A valine on the rhodanese from Aerococcus lies at the centre of the site explored here, where side chains from every CDR loop of a nanobody meet it.

The target sequence is: MNQVTIEEFYDIVKADGSVNILDVRPRELYEEGHVPGAVHFPLSEIEDHLDDLDKDQVYYVICHDGKGSKKGTEILDKNGFNAINVEKGVPDYPGELEK

The starting nanobody, numbered sequentially rather than by an antibody scheme, is: QVQLQESGGGLVQAGGSLRLSCAASEHYDSLNFMGWFRQAPGKEREFVAAIQLRGNLTYYADSVKGRFTISRDNAKRTQYLQMSSLKPEDTAVYYCAASTLGSIPRRVEEFDYWGQGTQVTVSS

In silico complex, binder last:
Amino acid sequence: MNQVTIEEFYDIVKADGSVNILDVRPRELYEEGHVPGAVHFPLSEIEDHLDDLDKDQVYYVICHDGKGSKKGTEILDKNGFNAINVEKGVPDYPGELEK
Amino acid sequence: QVQLQESGGGLVQAGGSLRLSCAASEHYDSLNFMGWFRQAPGKEREFVAAIQLRGNLTYYADSVKGRFTISRDNAKRTQYLQMSSLKPEDTAVYYCAASTLGSIPRRVEEFDYWGQGTQVTVSS
């Protein structure tokens, strides 16, 4: 499983504002604050929305504590997508969040 | 209220190209996604492509992948659909659409605002 720490993720987002970010948390947590540019891609709906993703792109998967994003990354990997788990989660993100 | 205005439709030969534009008049900052649907005579409206306005996600219907490219210019509050390698089956009215969802919209009911449509006709 490809993964990065939350600190490495922050550095990547700062260096390249064009990364794709999937936030797999429940909608309520996403709406309270999320990493800028993150798309809400709830864990329970991932397999219903695989057609919305591109197998040639890389997706960073983030959740609240790293557990949901690990599961989401595994689902994407099994379906042939390039996914990277973000260890820890949004509460540990050092940057500003958007709503 | 968001108002969407399409432009760029017309008649083109098979194999040709067109670029559609869609400008949003108000409340652009409240939108998260913009995209395109199309409706051919006798068929249901179908998804074509969409783009995340405050990020970099783009996605396409399988029938247009590799031929169409969606882009945006947030300073102009405009999104664009570059259509290449056009086929007669691309003939349709193309509708600009916008969504306030944080999750990825794809179905008609997931888009909140719609343009009036622009005709694209591809002759063989």

Every structure and binding verdict here is computed, and none is measured.

That valine is the target's Val39, contacted by the binder's Phe33, Gln52 and Ile104. Ile104 also rests against target Phe41 and Asp52. In the binder's CDR3, Gly102 makes a backbone-to-backbone hydrogen bond with target His40, Ser103 lies against the same histidine, and Arg106 forms a salt bridge with target Asp52. In CDR2, Gln52 and Asn56 hydrogen-bond to the target backbone, at Gly37 and Gly17/Ser18 respectively. All substitutions are in the binder, and each variant is built from and compared with the current lead, initially this starting design.

Is Gly102Arg/Ser103Asn/Ile104Arg a better binder, a worse one, or equivalent? It is predicted to be far worse. No reliable pose emerges, so the new contacts are unknown. These CDR3 residues normally hold target His40, Val39 and Phe41, and charged arginine is plausibly a poor replacement for isoleucine on that nonpolar patch.

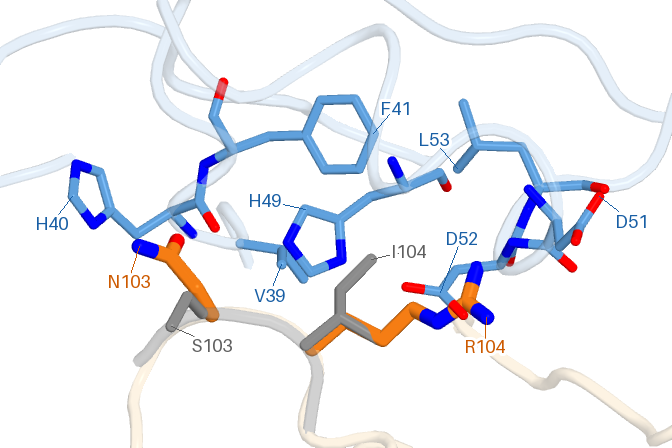
Ile104Arg and Ser103Asn, overlaid on the earlier pose near target Val39, His40 and Phe41, with old side chains gray, new ones orange and target residues blue. The close-ups each come from a single predicted structure, whose polar contacts are dashed; the description keeps to bonds found in a majority of the models.

How does Asn32Asp/Tyr59Leu/Glu110Asp alter the interaction? The modelled interaction is enhanced, and this becomes the current lead. In CDR2, Leu59 packs against target Asp52, which the tyrosine only grazed. Asp110 makes no lasting contact, and Asp32 in CDR1 brings a like charge near target Glu98.

Elsewhere, binder Arg54 gains a salt bridge with Glu98, Leu57 settles against target Leu53, and Asn56 gains a backbone hydrogen bond to target Asn20. Asn56 gives up its Gly17 bond and Ser18 packing, and Gln52 leaves Val39. The benefit may come from this resettling of CDR2, though no single substitution can be credited.

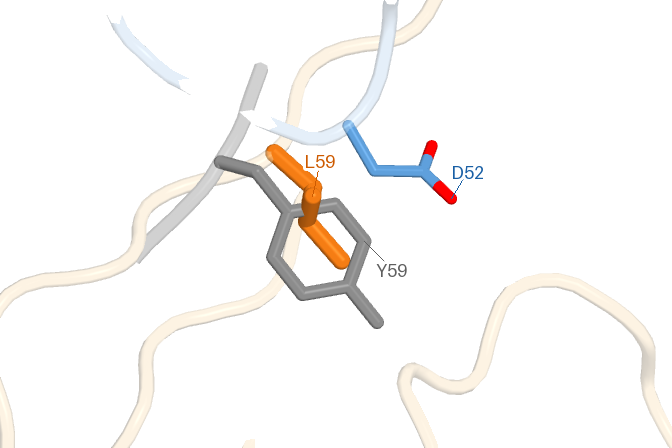
Tyr59Leu beside target Asp52.

Would you regret ordering Arg54Asp/Gly102Pro/Ile104Lys? Probably, since predicted binding is far worse, with no dependable pose. Aspartate reverses the charge that pairs with target Glu98, proline lacks the backbone NH that glycine can offer near His40, and lysine brings charge to Val39 and Phe41. Any of these could be responsible.

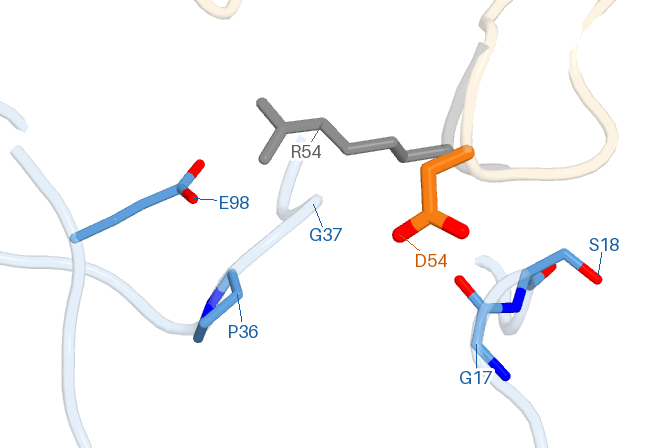
Arg54Asp, overlaid on the earlier pose near target Gly37 and Glu98.

Would you expect Leu101Trp/Ile104Trp/Arg106Lys to loosen the binder's hold? Yes, the computed hold is far weaker, and the binder finds no settled position. In the current lead, Leu101 hydrogen-bonds through its backbone to target Arg27. Tryptophan keeps positions 101 and 104 hydrophobic but may be too bulky, while lysine may not reproduce arginine's salt bridge with target Asp52.

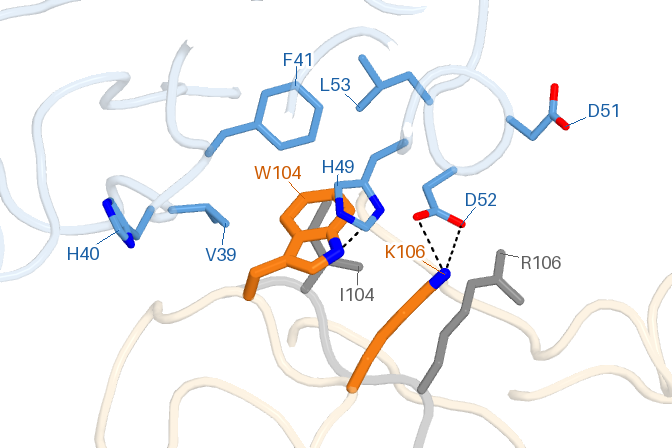
Ile104Trp and Arg106Lys near target Val39, Phe41 and Asp52.

Does Asp32Asn/Asn56Ser/Asp110Glu come out better, worse or the same? The prediction is far worse. Restoring Asn32 removes the like charge near target Glu98, Glu110 makes no stable contact, and Ser56 still hydrogen-bonds to target Ser18 and Asn20. However, binder Leu57 loses target Leu53, and Leu101 loses its bond to Arg27. Those more distant losses may matter, as the local contacts hardly explain such a drop.

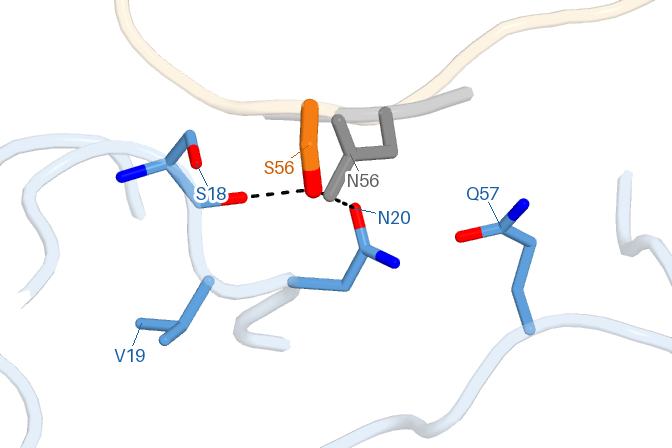
Asn56Ser beside target Ser18 and Asn20.

What does Phe33Val/Gly55Ile/Ser103Ile do to the interaction? It is greatly diminished in the model, leaving no trustworthy pose. Valine has less reach than phenylalanine toward target Val39, and Ile103 lacks the hydroxyl with which the current lead's serine bonds to target Arg27. Isoleucine also adds bulk where Gly55 skims target residues 18 to 20.

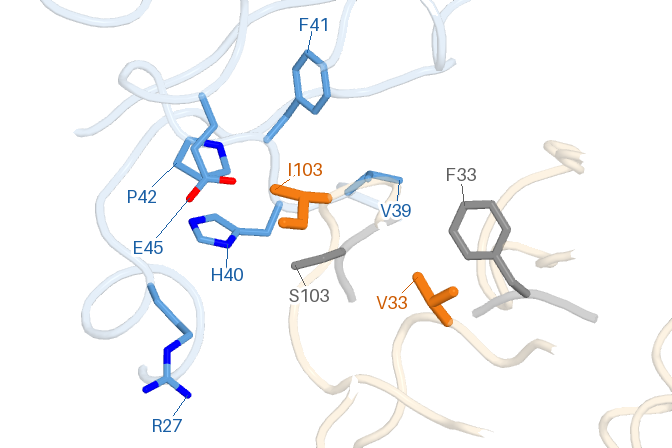
Ser103Ile and Phe33Val near target Arg27, Val39 and His40.

Is Gly55Arg/Asn56His an order you would regret? Probably, as binding is predicted to get worse. Arg55 hydrogen-bonds to the backbone of target Asp16, Gly17 and Pro36 and packs against Ile21 and Gly37. Binder Ser103 gains a bond to the His40 backbone, and Asp32 is no longer near Glu98. Yet His56 merely leans on target Ser18, losing asparagine's bonds to Ser18 and Asn20, and Leu57 leaves target Leu53. The new contacts apparently fail to repay those losses.

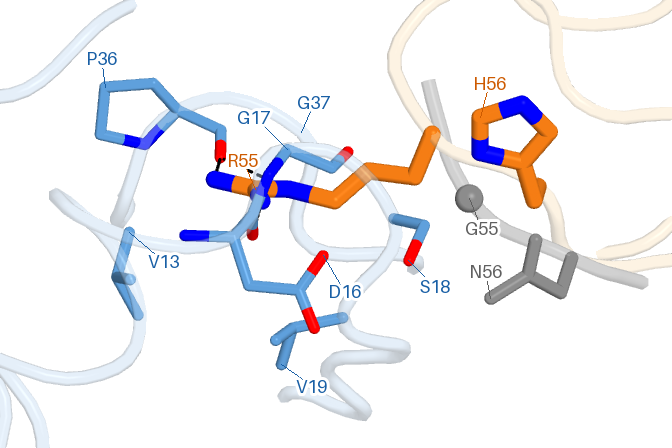
Gly55Arg and Asn56His near target Asp16, Gly17, Ser18 and Pro36.

Should Arg54Asn/Leu101Glu/Arg106Lys weaken the grip? Yes, the predicted grip is much weaker, with no convincing pose. Neutral Asn54 cannot form arginine's salt bridge with target Glu98, and Lys106 alters the partner of target Asp52. Glu101 also adds negative charge against an acid-rich site, which may compound the problem.

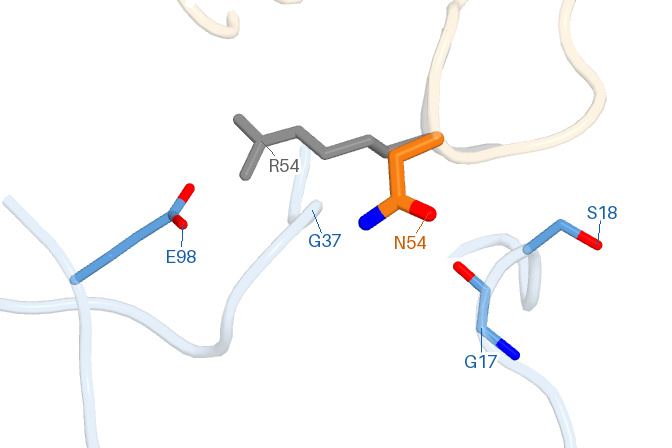
Arg54Asn, overlaid on the earlier pose near target Gly37 and Glu98.

Where does Ser103Tyr/Ile104Asn stand against the current lead? Its computed binding is far worse, and its placement is uncertain. Tyrosine keeps a hydroxyl but holds it much farther out than the serine that bonds to target Arg27. Asparagine is near isoleucine in size, but its polar amide probably suits Val39 and Phe41 poorly.

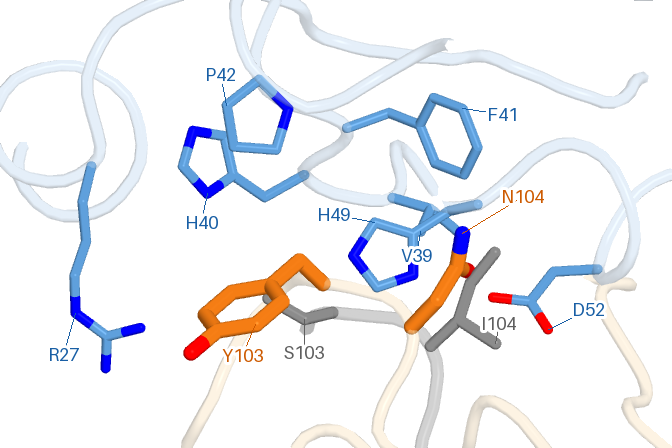
Ser103Tyr and Ile104Asn near target Arg27, Val39 and Phe41.

How does the interaction respond to Phe33Leu/Gly102Leu/Arg106Lys? It is predicted to weaken sharply, and no clear pose remains. Leu33 and Lys106 preserve the general chemistry facing target Val39 and Asp52, but change its shape. Leu102 adds a side chain where the binder's backbone meets that of His40, and there may be no room for one.

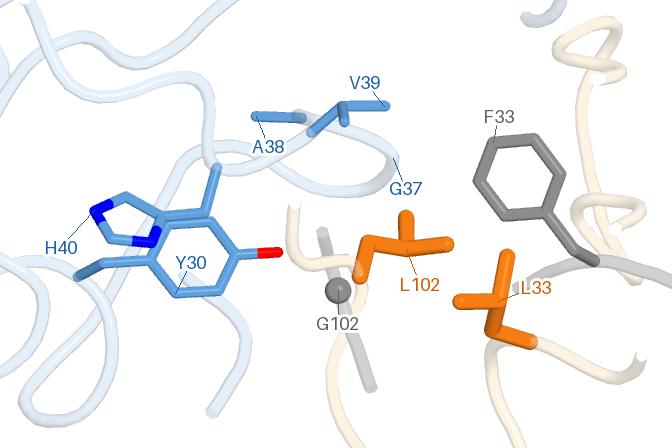
Gly102Leu and Phe33Leu near target Tyr30, Val39 and His40.

Would ordering Leu31Ile/Gln52Leu/Leu101Arg be cause for regret? No, predicted binding improves, and it becomes the current lead. Binder Leu52 trades glutamine's hydrogen bond to the Gly37 backbone for packing on target Val39, a natural match of nonpolar side chains. Arg101 keeps the backbone bond to target Arg27, and position 31 still has no regular contact. Framework Arg72 gains a hydrogen bond to target Ser18, while binder Leu57 loses contact with target Tyr59. The Val39 packing is a plausible contributor, though it is not tested alone.

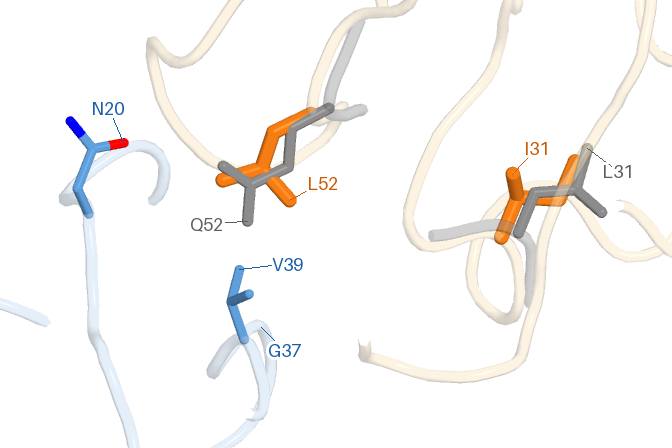
Gln52Leu and Leu31Ile, with target Asn20, Gly37 and Val39.

Is Leu57Glu/Ser103Tyr/Ile104Val likely to slacken the hold? Yes, the modelled hold is far looser, without a reliable pose. Glutamate puts charge where Leu57 rests on target Leu53, between the target's Asp52 and Asp54. Tyrosine replaces the small partner of Arg27, and valine trims the side chain covering Val39 and Phe41.

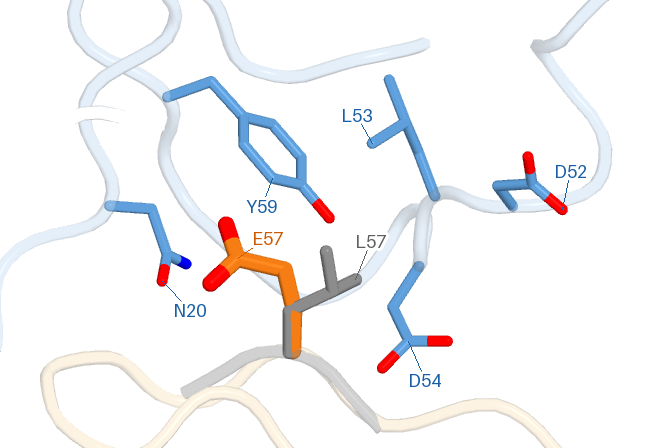
Leu57Glu, overlaid on the earlier pose near target Asp52, Leu53 and Asp54.

Is Asp32Arg/Arg54Asn/Ile104Met a gain, a loss or a draw? It is a large predicted loss, and the complex has no dependable arrangement. Arg32 might seem a better neighbour for target Glu98, but Asn54 removes the existing salt bridge there. Methionine is nonpolar, yet may fit Val39 and Phe41 less snugly than branched isoleucine.

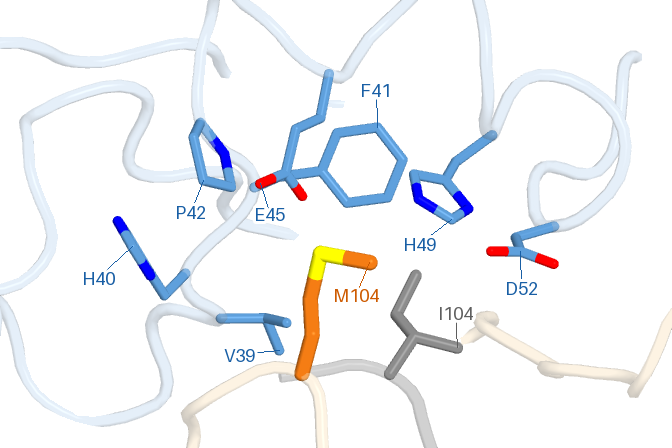
Ile104Met near target Val39, Phe41 and Asp52.

What effect does Asn56Arg/Arg101Gln have on the interaction? The computed interaction is stronger, making this the current lead. Arg56 retains the hydrogen bonds to target Ser18 and Asn20, packs on Ser18 and adds a salt bridge with target Asp16. Gln101 keeps the backbone bond to target Arg27. Arginine's reach and charge offer a likely explanation, although removing a positive charge near Arg27 could also help.

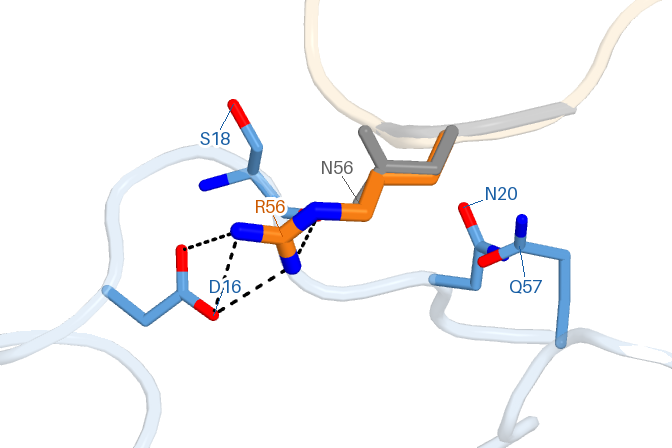
Asn56Arg beside target Asp16, Ser18 and Asn20.

Might you regret ordering Phe33Val/Gly102Ala/Ser103Asn? Probably, because expected binding falls steeply and no pose is convincing. Even alanine's methyl group may hinder the backbone pairing with target His40. The variant also shrinks a side chain covering Val39 and changes the partner of Arg27, so the cause stays open.

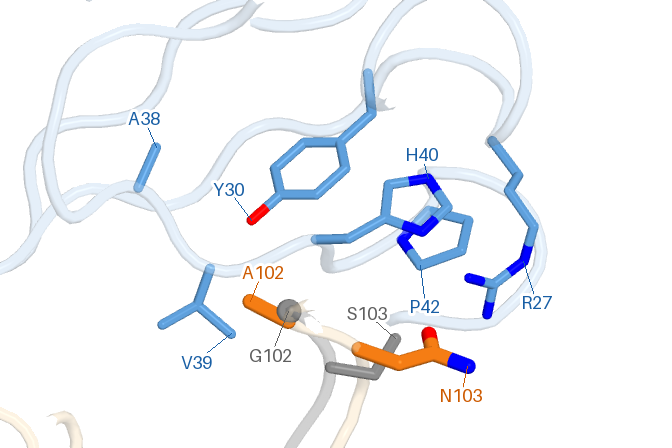
Ser103Asn and Gly102Ala near target Arg27, Tyr30 and His40.

Do you expect Leu59Val/Gly102Ser to loosen the hold? Yes, it loosens greatly in the prediction, leaving the pose unresolved. Valine may fall short of target Asp52, which Leu59 reaches. Serine is small, but glycine may be needed opposite His40 for its close approach or its backbone flexibility.

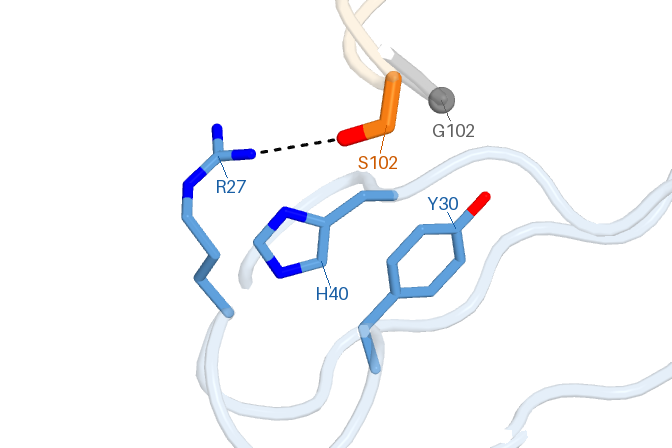
Gly102Ser near target Arg27, Tyr30 and His40.

Does Arg54His/Ile104Val bind better, worse or equally well? Far worse, according to the model, which cannot place it with confidence. Histidine is shorter than arginine and mostly neutral, making it an unlikely salt-bridge partner for target Glu98. Valine is just one carbon smaller than isoleucine, but may leave Val39 and Phe41 less well covered.

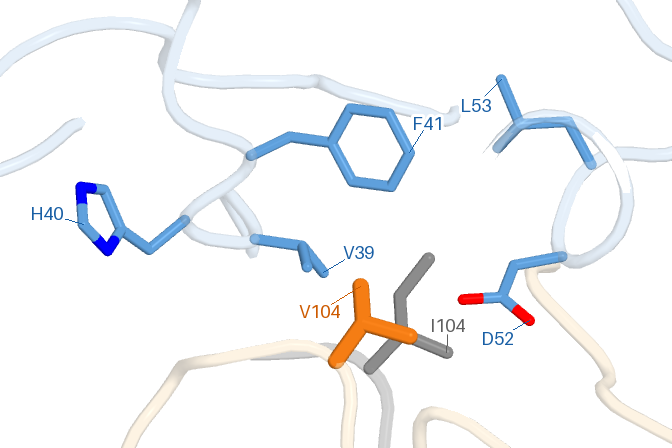
Ile104Val near target Val39, Phe41 and Asp52.

How does Ile104Lys/Arg106Asn change the interaction? The predicted interaction is greatly diminished, with no credible pose. Positive charge moves from position 106, where it pairs with target Asp52, to position 104, which faces Val39 and Phe41. This probably sacrifices both the salt bridge and the nonpolar packing.

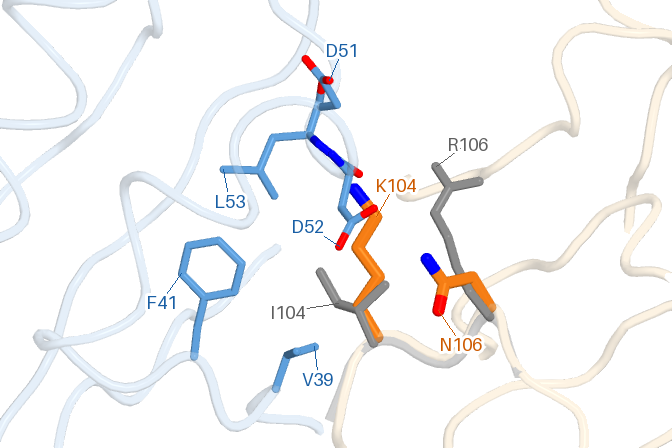
Ile104Lys and Arg106Asn, overlaid on the earlier pose near target Val39, Phe41 and Asp52.

The best design overall is the lead produced by Asn56Arg/Arg101Gln. It carries Leu31Ile/Asn32Asp/Gln52Leu/Asn56Arg/Tyr59Leu/Leu101Gln/Glu110Asp relative to the start, and is predicted to bind far better, with a confidently modelled interface.

Its sequence is: QVQLQESGGGLVQAGGSLRLSCAASEHYDSIDFMGWFRQAPGKEREFVAAILLRGRLTLYADSVKGRFTISRDNAKRTQYLQMSSLKPEDTAVYYCAASTQGSIPRRVEDFDYWGQGTQVTVSS

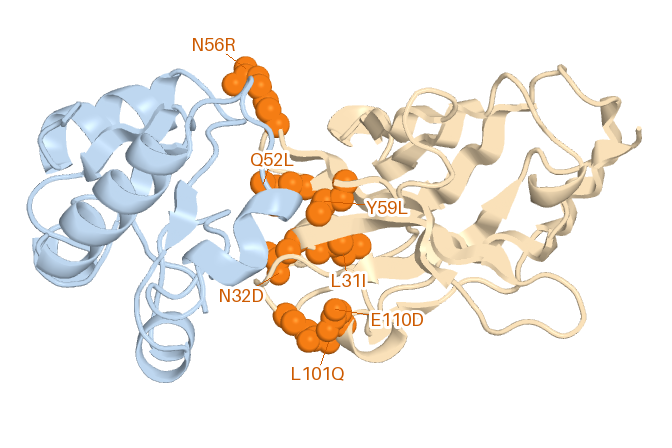
The whole final complex, with the target pale blue, the binder pale orange and side chains that differ from the start as orange spheres.

The predictions favor a nonpolar centre, with binder Phe33, Leu52 and Ile104 on target Val39, and Ile104 extending to Phe41. Beside it, binder Leu57 and Leu59 pack on target Leu53 and Asp52. Around this centre they favor arginines facing acids: binder Arg54 with Glu98, Arg56 with Asp16, and Arg106 with Asp52. CDR3 does best with Gly102 against the His40 backbone and a small Ser103 bonding to Arg27. Position 101 bonds through its backbone, and leads carry leucine, arginine or glutamine there.

The predictions discourage adding a side chain at binder position 102, replacing Phe33, Ser103 or Ile104 even with similar residues, giving up the salt-bridging arginines, and changes that pull Leu57 off target Leu53. Because every variant combines substitutions, these preferences are inferred from patterns rather than established one residue at a time.